Biochemist: Which surface of the target does this minibinder cover?

Structural biologist: The target is a DUF2442 domain-containing protein from Chloroflexota, and the binder lies across its C-terminal helices and neighbouring loops. Every structure and binding outcome here is computed, not measured.

Biochemist: The target sequence is: MLHEMVEVTNFRITGPYRLWLEFDDGAAQEIDFEPILYGNLYGPLRNPEVFAQVEIDPIARTLVWPNGADFDPETLRNWPQYRDAWIEAVARLRERDPAPVA

The starting binder, our current lead, is: MEEKYKRAYREIREFARKHGLKNLSFIEFVIVEGLLNGLDDEAVLENFFDLSEEEKKVVEKMIEIYEKIFSE

Computed backbone of the complex, before any changes:
């Protein structure tokens, strides 16, 4: 049976920007989020105090952070297939970004 | 405050799943960052390299929805 809906059922912080995730289909992933913490939505998560406040949204059944950032569960579940394209996109967006004022 | 963004994300994701798109958070990330940095629809689409023509149409629809959200 194909499972088109996936849920994040548990997580554990395993490093500064690294999480161990468990899914309802019995799979697990360890994800290092650091390379993609860029931009308006995910950039604020680079603050360790913000990143550490991750929770599971009981309605969306996925990770959510206090600024409203989240991830679709399928993106997380298949992360090894998707991470390189995401990292590449961040690199391209950073090349276009005007020099930020710190 | 974030309530309208959460509701919109769910509706957009349901639409995209129905049309077979994968890696939805990546697609949304590229759209959101592009629009918030002033890119037009064509420039946003240039950040996607492996979309079929059918998938591009779905992403174009997603862009339209996000544009409405950001204009409010």
């Amino acid at each position: 049976m194909l499972h088109e809906m996936v849920e994040v059922t548990n997580f554990r912080i395993t490093g500064p920007y690294r999480l161990w995730l468990e899914f309802d289909d019995g799979a697990a992933q360890e994800i290092d989020f650091e390379p993609i913490l860029y931009g308006n939505l995910y950039g604020p998560l680079r603050n360790p105090e913000v990143f550490a406040q991750v929770e599971i949204d009981p309605i969306a059944r996925t990770l959510v952070w206090p600024n409203g950032a989240d991830f679709d569960p399928e993106t997380l579940r298949n992360w090894p297939q998707y991470r390189d394209a995401w990292i590449e996109a961040v690199a391209r967006l950073r090349e276009r970004d005007p020099a930020p004022v710190a | 405050m974030e309530e309208k963004y959460k509701r919109a994300y769910r509706e957009i994701r349901e639409f995209a799943r129905k049309h077979g798109l994968k890696n939805l958070s990546f697609i949304e990330f590229v759209i959101v960052e592009g629009l918030l940095n002033g890119l037009d629809d064509e420039a946003v689409l240039e950040n996607f390299f492996d979309l079929s023509e059918e998938e591009k149409k779905v992403v174009e629809k997603m862009i339209e929805i996000y544009e409405k959200i950001f204009s409010e």

The first candidate is S25T/E33W. Binder S25 hydrogen-bonds to target D72 and T75, and binder E33 to target N40 and the N40 and L41 backbone. What happens to binding?

Structural biologist: It likely falls sharply, and no reliable pose emerges. Tryptophan cannot mimic a carboxylate accepting backbone hydrogen bonds, though threonine's extra methyl may also matter.

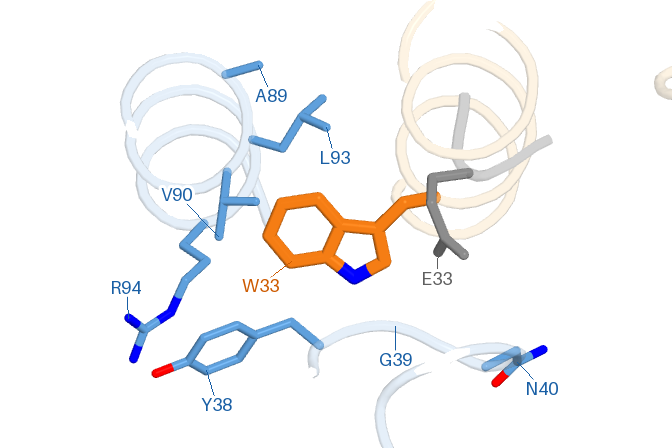
Binder E33W near target G39, N40 and L93, with the old side chain gray, the new one orange and target residues blue. In every panel, a dashed line is a polar contact in that particular model; the description keeps to bonds found in a majority of the models.

Biochemist: What about E2M/F26L? In the binder's first helix, E2 grazes target N67 and G68; in its second, F26 rests on target A85, W86 and A89.

Structural biologist: Binding probably stays level. Methionine remains peripheral, and leucine keeps target A85 and W86, apparently enough hydrophobic cover.

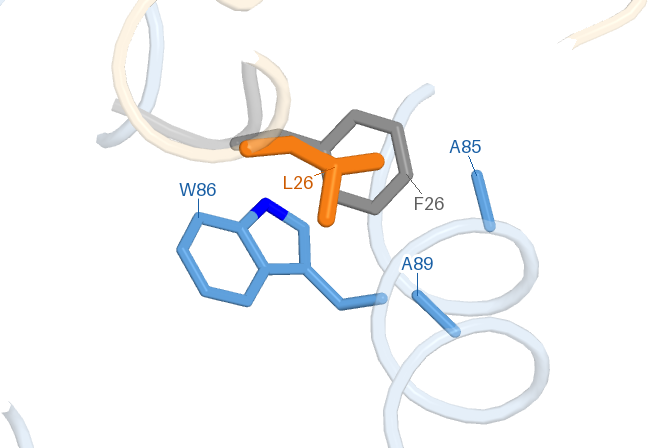
Binder F26L beside target A85, W86 and A89.

Biochemist: Suppose we introduce S25I/F29W. Besides its hydrogen bonds, S25 touches target F71 and W86, while binder F29 nestles among target Y38, Y42, W86, V90 and L93.

Structural biologist: Binding would probably weaken greatly. Tryptophan keeps most of those partners, but isoleucine makes neither hydrogen bond, and binder R17 loses its salt bridge to target D72. Either larger side chain may crowd the interface.

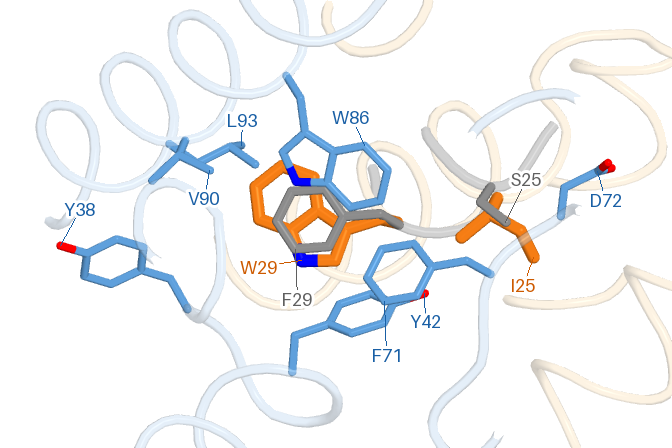
Binder S25I/F29W among target Y42, F71, D72 and W86.

Biochemist: L24F/L36S: tighter, looser or the same? Binder L24 lies against target D72, its backbone bonded to T75, and binder L36 touches target N40.

Structural biologist: The same, by prediction. Phenylalanine still meets target D72, while serine only brushes N40. The R17 salt bridge and backbone bonds to target T75 disappear, perhaps offset by new contacts with target L2, H3 and N40.

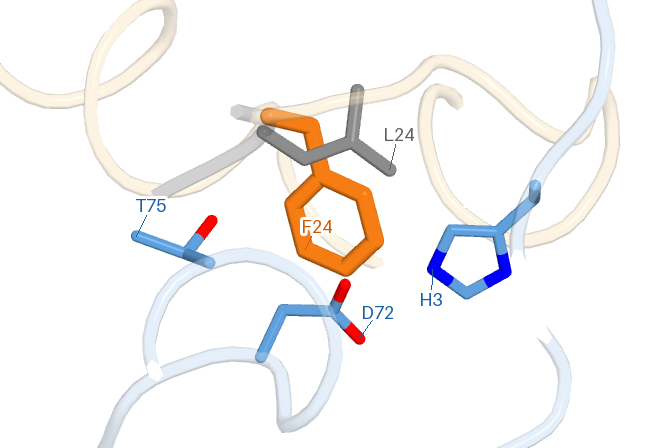
Binder L24F near target H3, D72 and T75.

Biochemist: Does V30T/E33H lose affinity? Binder V30 just reaches target A89, and E33 holds the target's N40 loop.

Structural biologist: Yes, a large loss is predicted, with no dependable pose. Histidine probably cannot reproduce the carboxylate's bonds, although threonine's share is unknown.

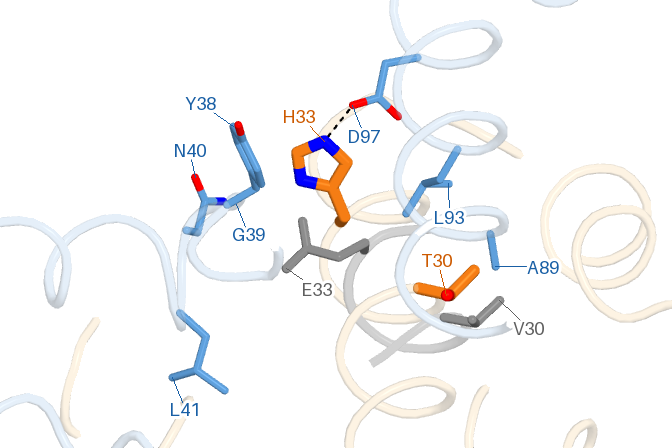
Binder V30T/E33H near target N40, L41 and A89.

Biochemist: Where does E2H/E33L stand against the current lead? That changes the peripheral E2 and the loop-binding E33.

Structural biologist: Far behind in predicted binding, without a convincing pose. Leucine's side chain cannot hydrogen-bond, the likelier problem since position 2 accepted methionine.

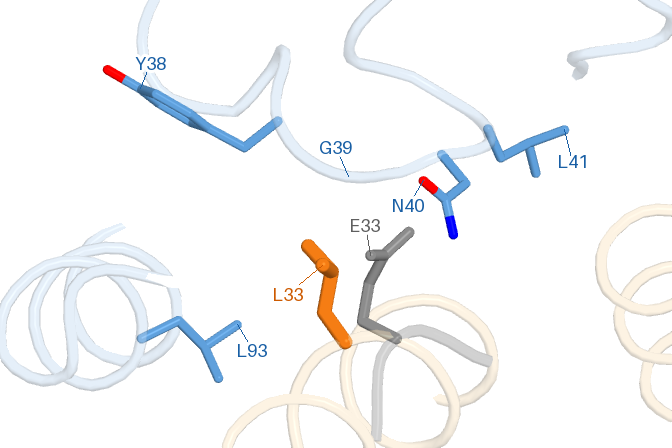
Binder E33L beside target G39, N40 and L41.

Biochemist: What happens with K22P/N23H, in the loop before the binder's second helix? K22 touches target E74; N23 hydrogen-bonds to target E74 and T75 and touches Y82.

Structural biologist: Binding likely goes down. Proline meets target H3 instead, and histidine keeps only Y82. Losing those hydrogen bonds is a plausible cause, and proline may reshape the loop.

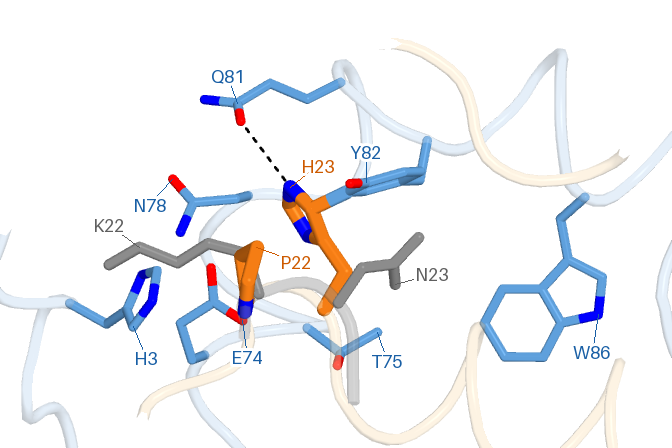
Binder K22P/N23H near target H3, E74, T75 and Y82.

Biochemist: And when the binder carries N23E/E46S? N23 bonds to target E74 and T75, while E46, in the third helix, has no consistent partner.

Structural biologist: Binding probably deteriorates badly, and the pose becomes uncertain. Like histidine, glutamate may fit asparagine's site poorly, and it brings negative charge near target D72 and E74.

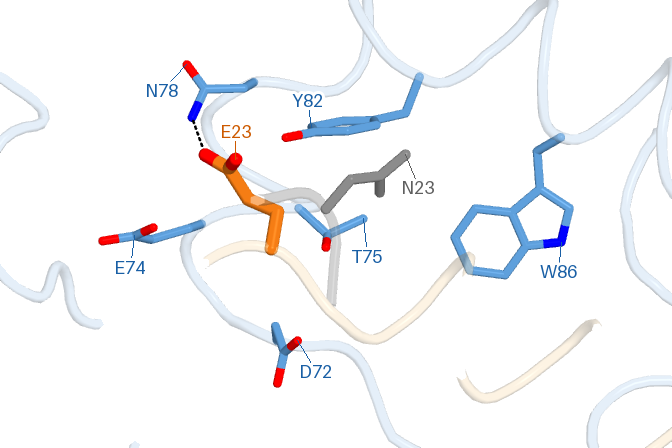
Binder N23E near target D72, E74 and T75.

Biochemist: Suppose we try K6F/F49Y. Binder K6, in the first helix, has no lasting contact, and binder F49, in a loop, leans on target R92.

Structural biologist: Binding would likely improve, making this the current lead. F6 covers target L41 and G68, while Y49 touches target A85 and hydrogen-bonds to E88. Either the added hydrophobic contact or the hydroxyl could be responsible.

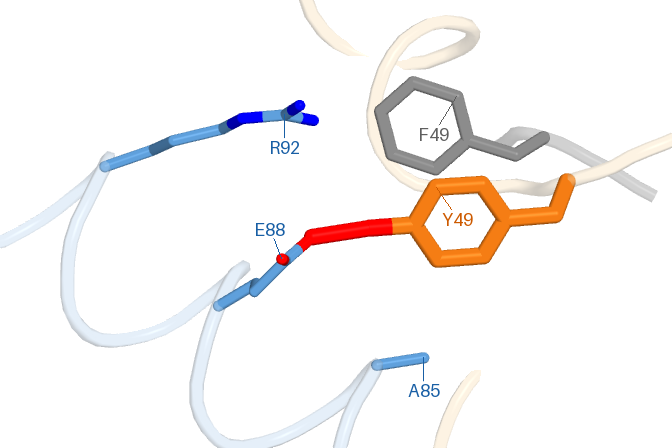
Binder F49Y near target A85, E88 and R92, with the old binder laid onto the new pose.

Biochemist: From that lead, what is your verdict on E33D/A43E? E33 still bonds to target N40 and L41; binder A43, in the third helix, makes no regular contact.

Structural biologist: Looser, as modelled, despite a salt bridge from E43 to target R96. The shorter aspartate holds target N40 but misses the L41 backbone here, which may contribute.

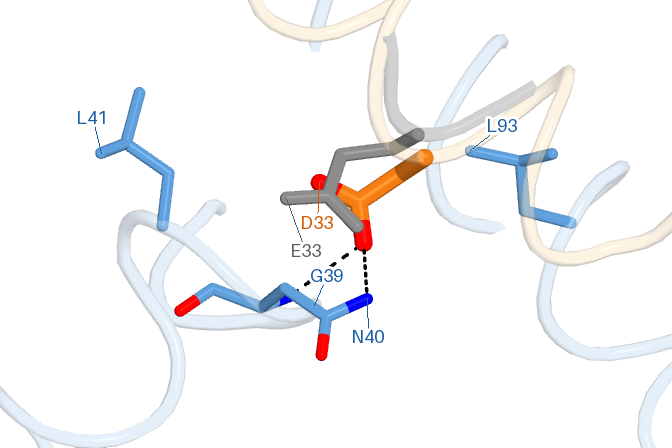
Binder E33D beside target G39, N40 and L41.

Biochemist: Does E33M/Y49F lose affinity? It replaces the loop-binding glutamate and the tyrosine bonded to target E88.

Structural biologist: Yes, the predicted loss is severe, with no trustworthy pose. The starting binder docked with F49, so suspicion falls on methionine, which lacks the carboxylate.

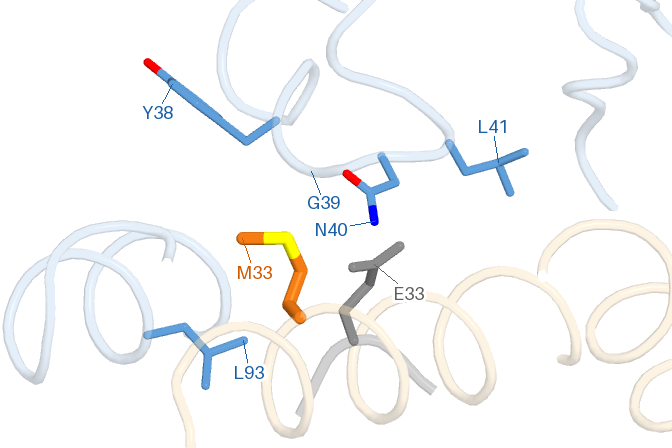
Binder E33M beside target G39, N40 and L41.

Biochemist: Where does F6R/E46D stand? F6 covers target L41 and G68, and binder E46 now has a backbone hydrogen bond to target R92.

Structural biologist: Behind the current lead, by prediction. R6 forms a salt bridge with target D57 but leaves L41, and D46 loses hold of R92. The charge pair apparently cannot repay those losses.

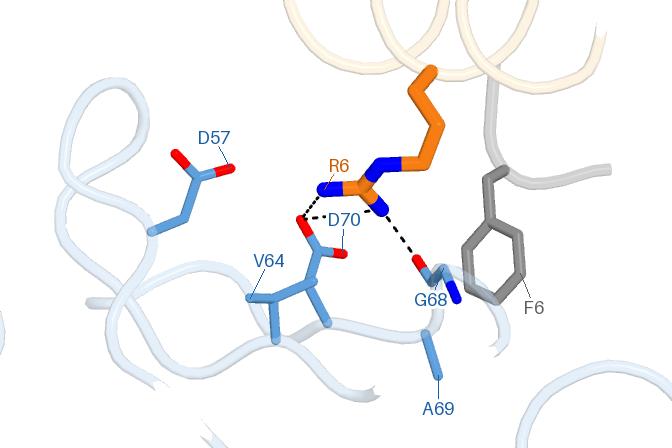
Binder F6R near target D57 and G68, with the old binder laid onto the new pose.

Biochemist: What happens with L24Y/E46Q? L24 contacts target D72 and T75, and E46 contacts target R92.

Structural biologist: Binding likely drops. Tyrosine keeps target D72, but the T75 backbone bonds and R17 salt bridge vanish. Phenylalanine did likewise without a net cost, so Q46 losing target R92 may matter.

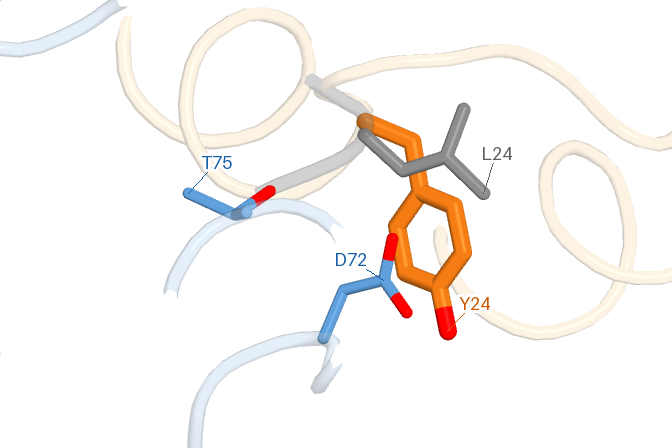
Binder L24Y beside target D72 and T75.

Biochemist: What if the binder carries F29A/L39K? F29 fills the hydrophobic patch around target W86, and binder L39, in a loop, rests on target L93 and R96.

Structural biologist: Binding probably deteriorates greatly, and the pose shifts. Alanine reaches only target Y42, and lysine puts positive charge beside target R96. Lost packing and repulsion could both contribute.

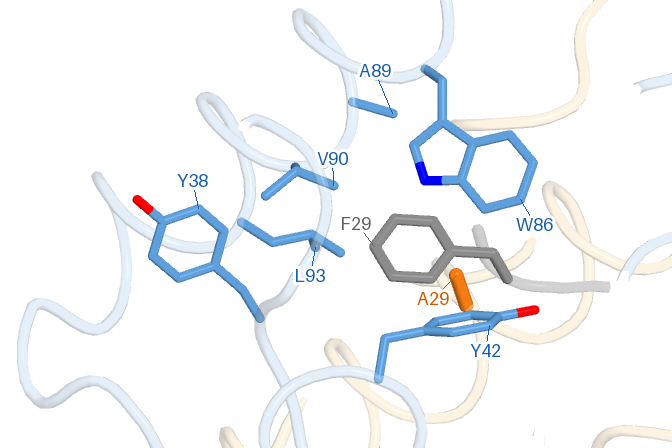
Binder F29A among target Y38, Y42, W86, V90 and L93.

Biochemist: Suppose we introduce E33D/N37Y. E33 bonds to target N40 and L41, and binder N37, a turn further along, touches target L93.

Structural biologist: Binding would likely strengthen, and this becomes the current lead. Y37 spreads over target Y38, G39 and L93, D33 bonds to the backbone of both N40 and L41, and binder Y9 gains a bond to target N40. Since aspartate also appeared in a weaker candidate, the ring may supply the gain, but neither mutation is tested alone.

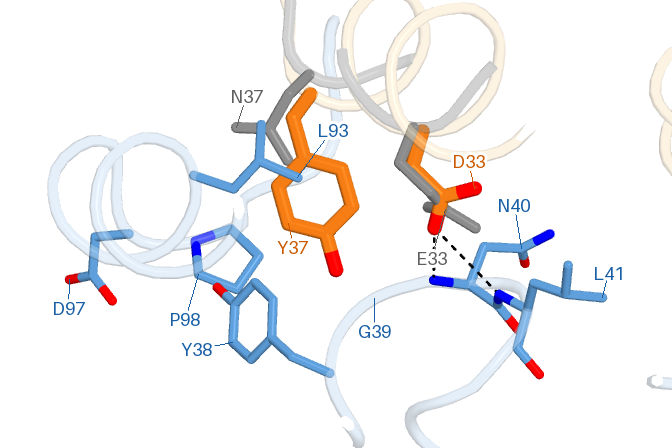
Binder E33D/N37Y near target Y38, G39, N40, L41 and L93.

Biochemist: Against that lead, is R13K/N47F tighter or looser? Binder R13 pairs with target D70 and touches D72; binder N47 touches target A89 and hydrogen-bonds to R92.

Structural biologist: Much looser, by prediction. Lysine keeps the salt bridge but leaves target D72. Phenylalanine contacts target A89, R92 and L93 without the hydrogen bond, so extra bulk may not replace specific polar contacts.

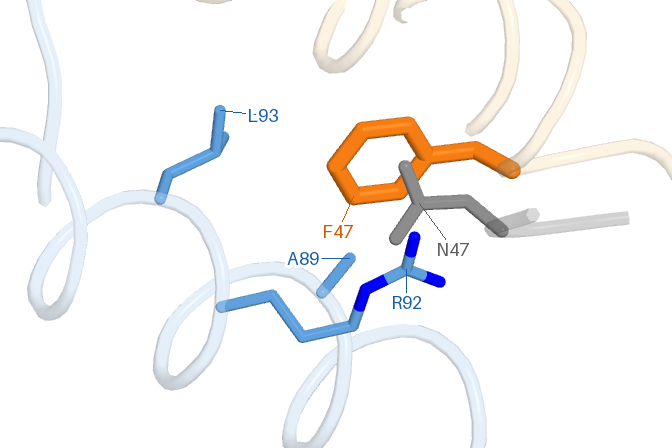
Binder N47F beside target A89, R92 and L93.

Biochemist: Does F26Y/L39H lose affinity? F26 sits on target A85, W86 and A89, and L39 on target L93 and R96.

Structural biologist: Yes, a large loss is expected. Tyrosine keeps all three partners, whereas histidine leaves target L93 and hardly reaches R96. Lost leucine packing may explain it, though the added hydroxyl could also be costly.

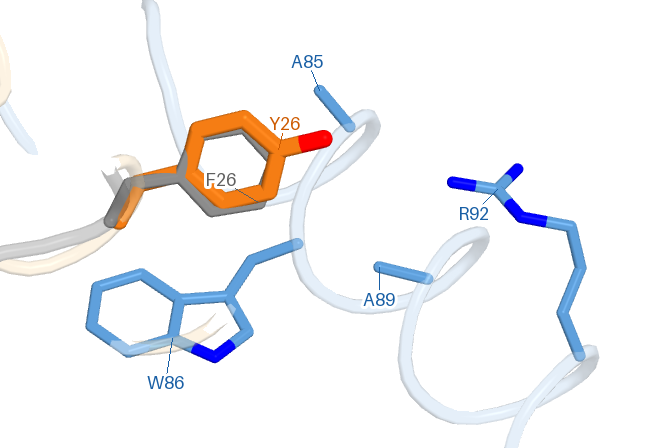
Binder F26Y beside target A85, W86 and A89.

Biochemist: Which design comes out best overall?

Structural biologist: K6F/E33D/N37Y/F49Y, with a confidently modelled interface and predicted binding far above the start: MEEKYFRAYREIREFARKHGLKNLSFIEFVIVDGLLYGLDDEAVLENFYDLSEEEKKVVEKMIEIYEKIFSE

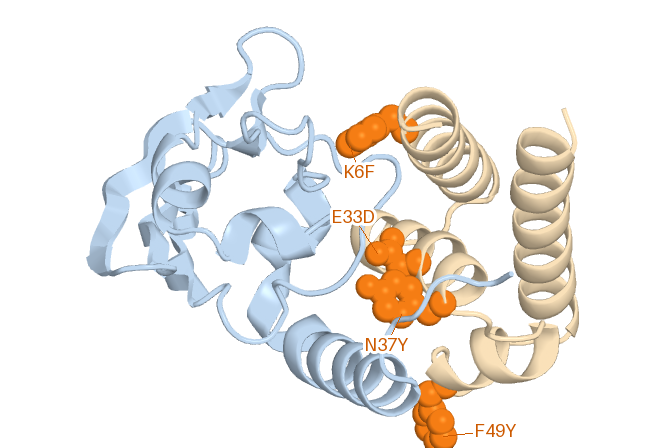
The final complex, target pale blue and binder pale orange, with side chains that differ from the start as orange spheres.

Biochemist: So what does this target want from a binder?

Structural biologist: The predictions favor a hydrophobic centre with precise polar anchors, though paired mutations leave individual credit uncertain. Binder F29 and a phenylalanine or leucine at 26 cover the helix bearing target W86. Binder F6, Y37 and L39 extend the packing to target L41, Y38 and L93. Y49 is carried along, but its contacts do not persist in the final model.

Binder position 33 needs a carboxylate reaching the backbone of target N40 and L41. The small polar N23 and S25 of the binder hold target D72 to T75, R13 and R17 pair with target D70 and D72, and N47 bonds to target R92.

The predictions argue against uncharged residues at binder 33, enlarging 23 or 25, shrinking 29, polar replacements at 39, and trading packing or hydrogen bonds for a peripheral salt bridge.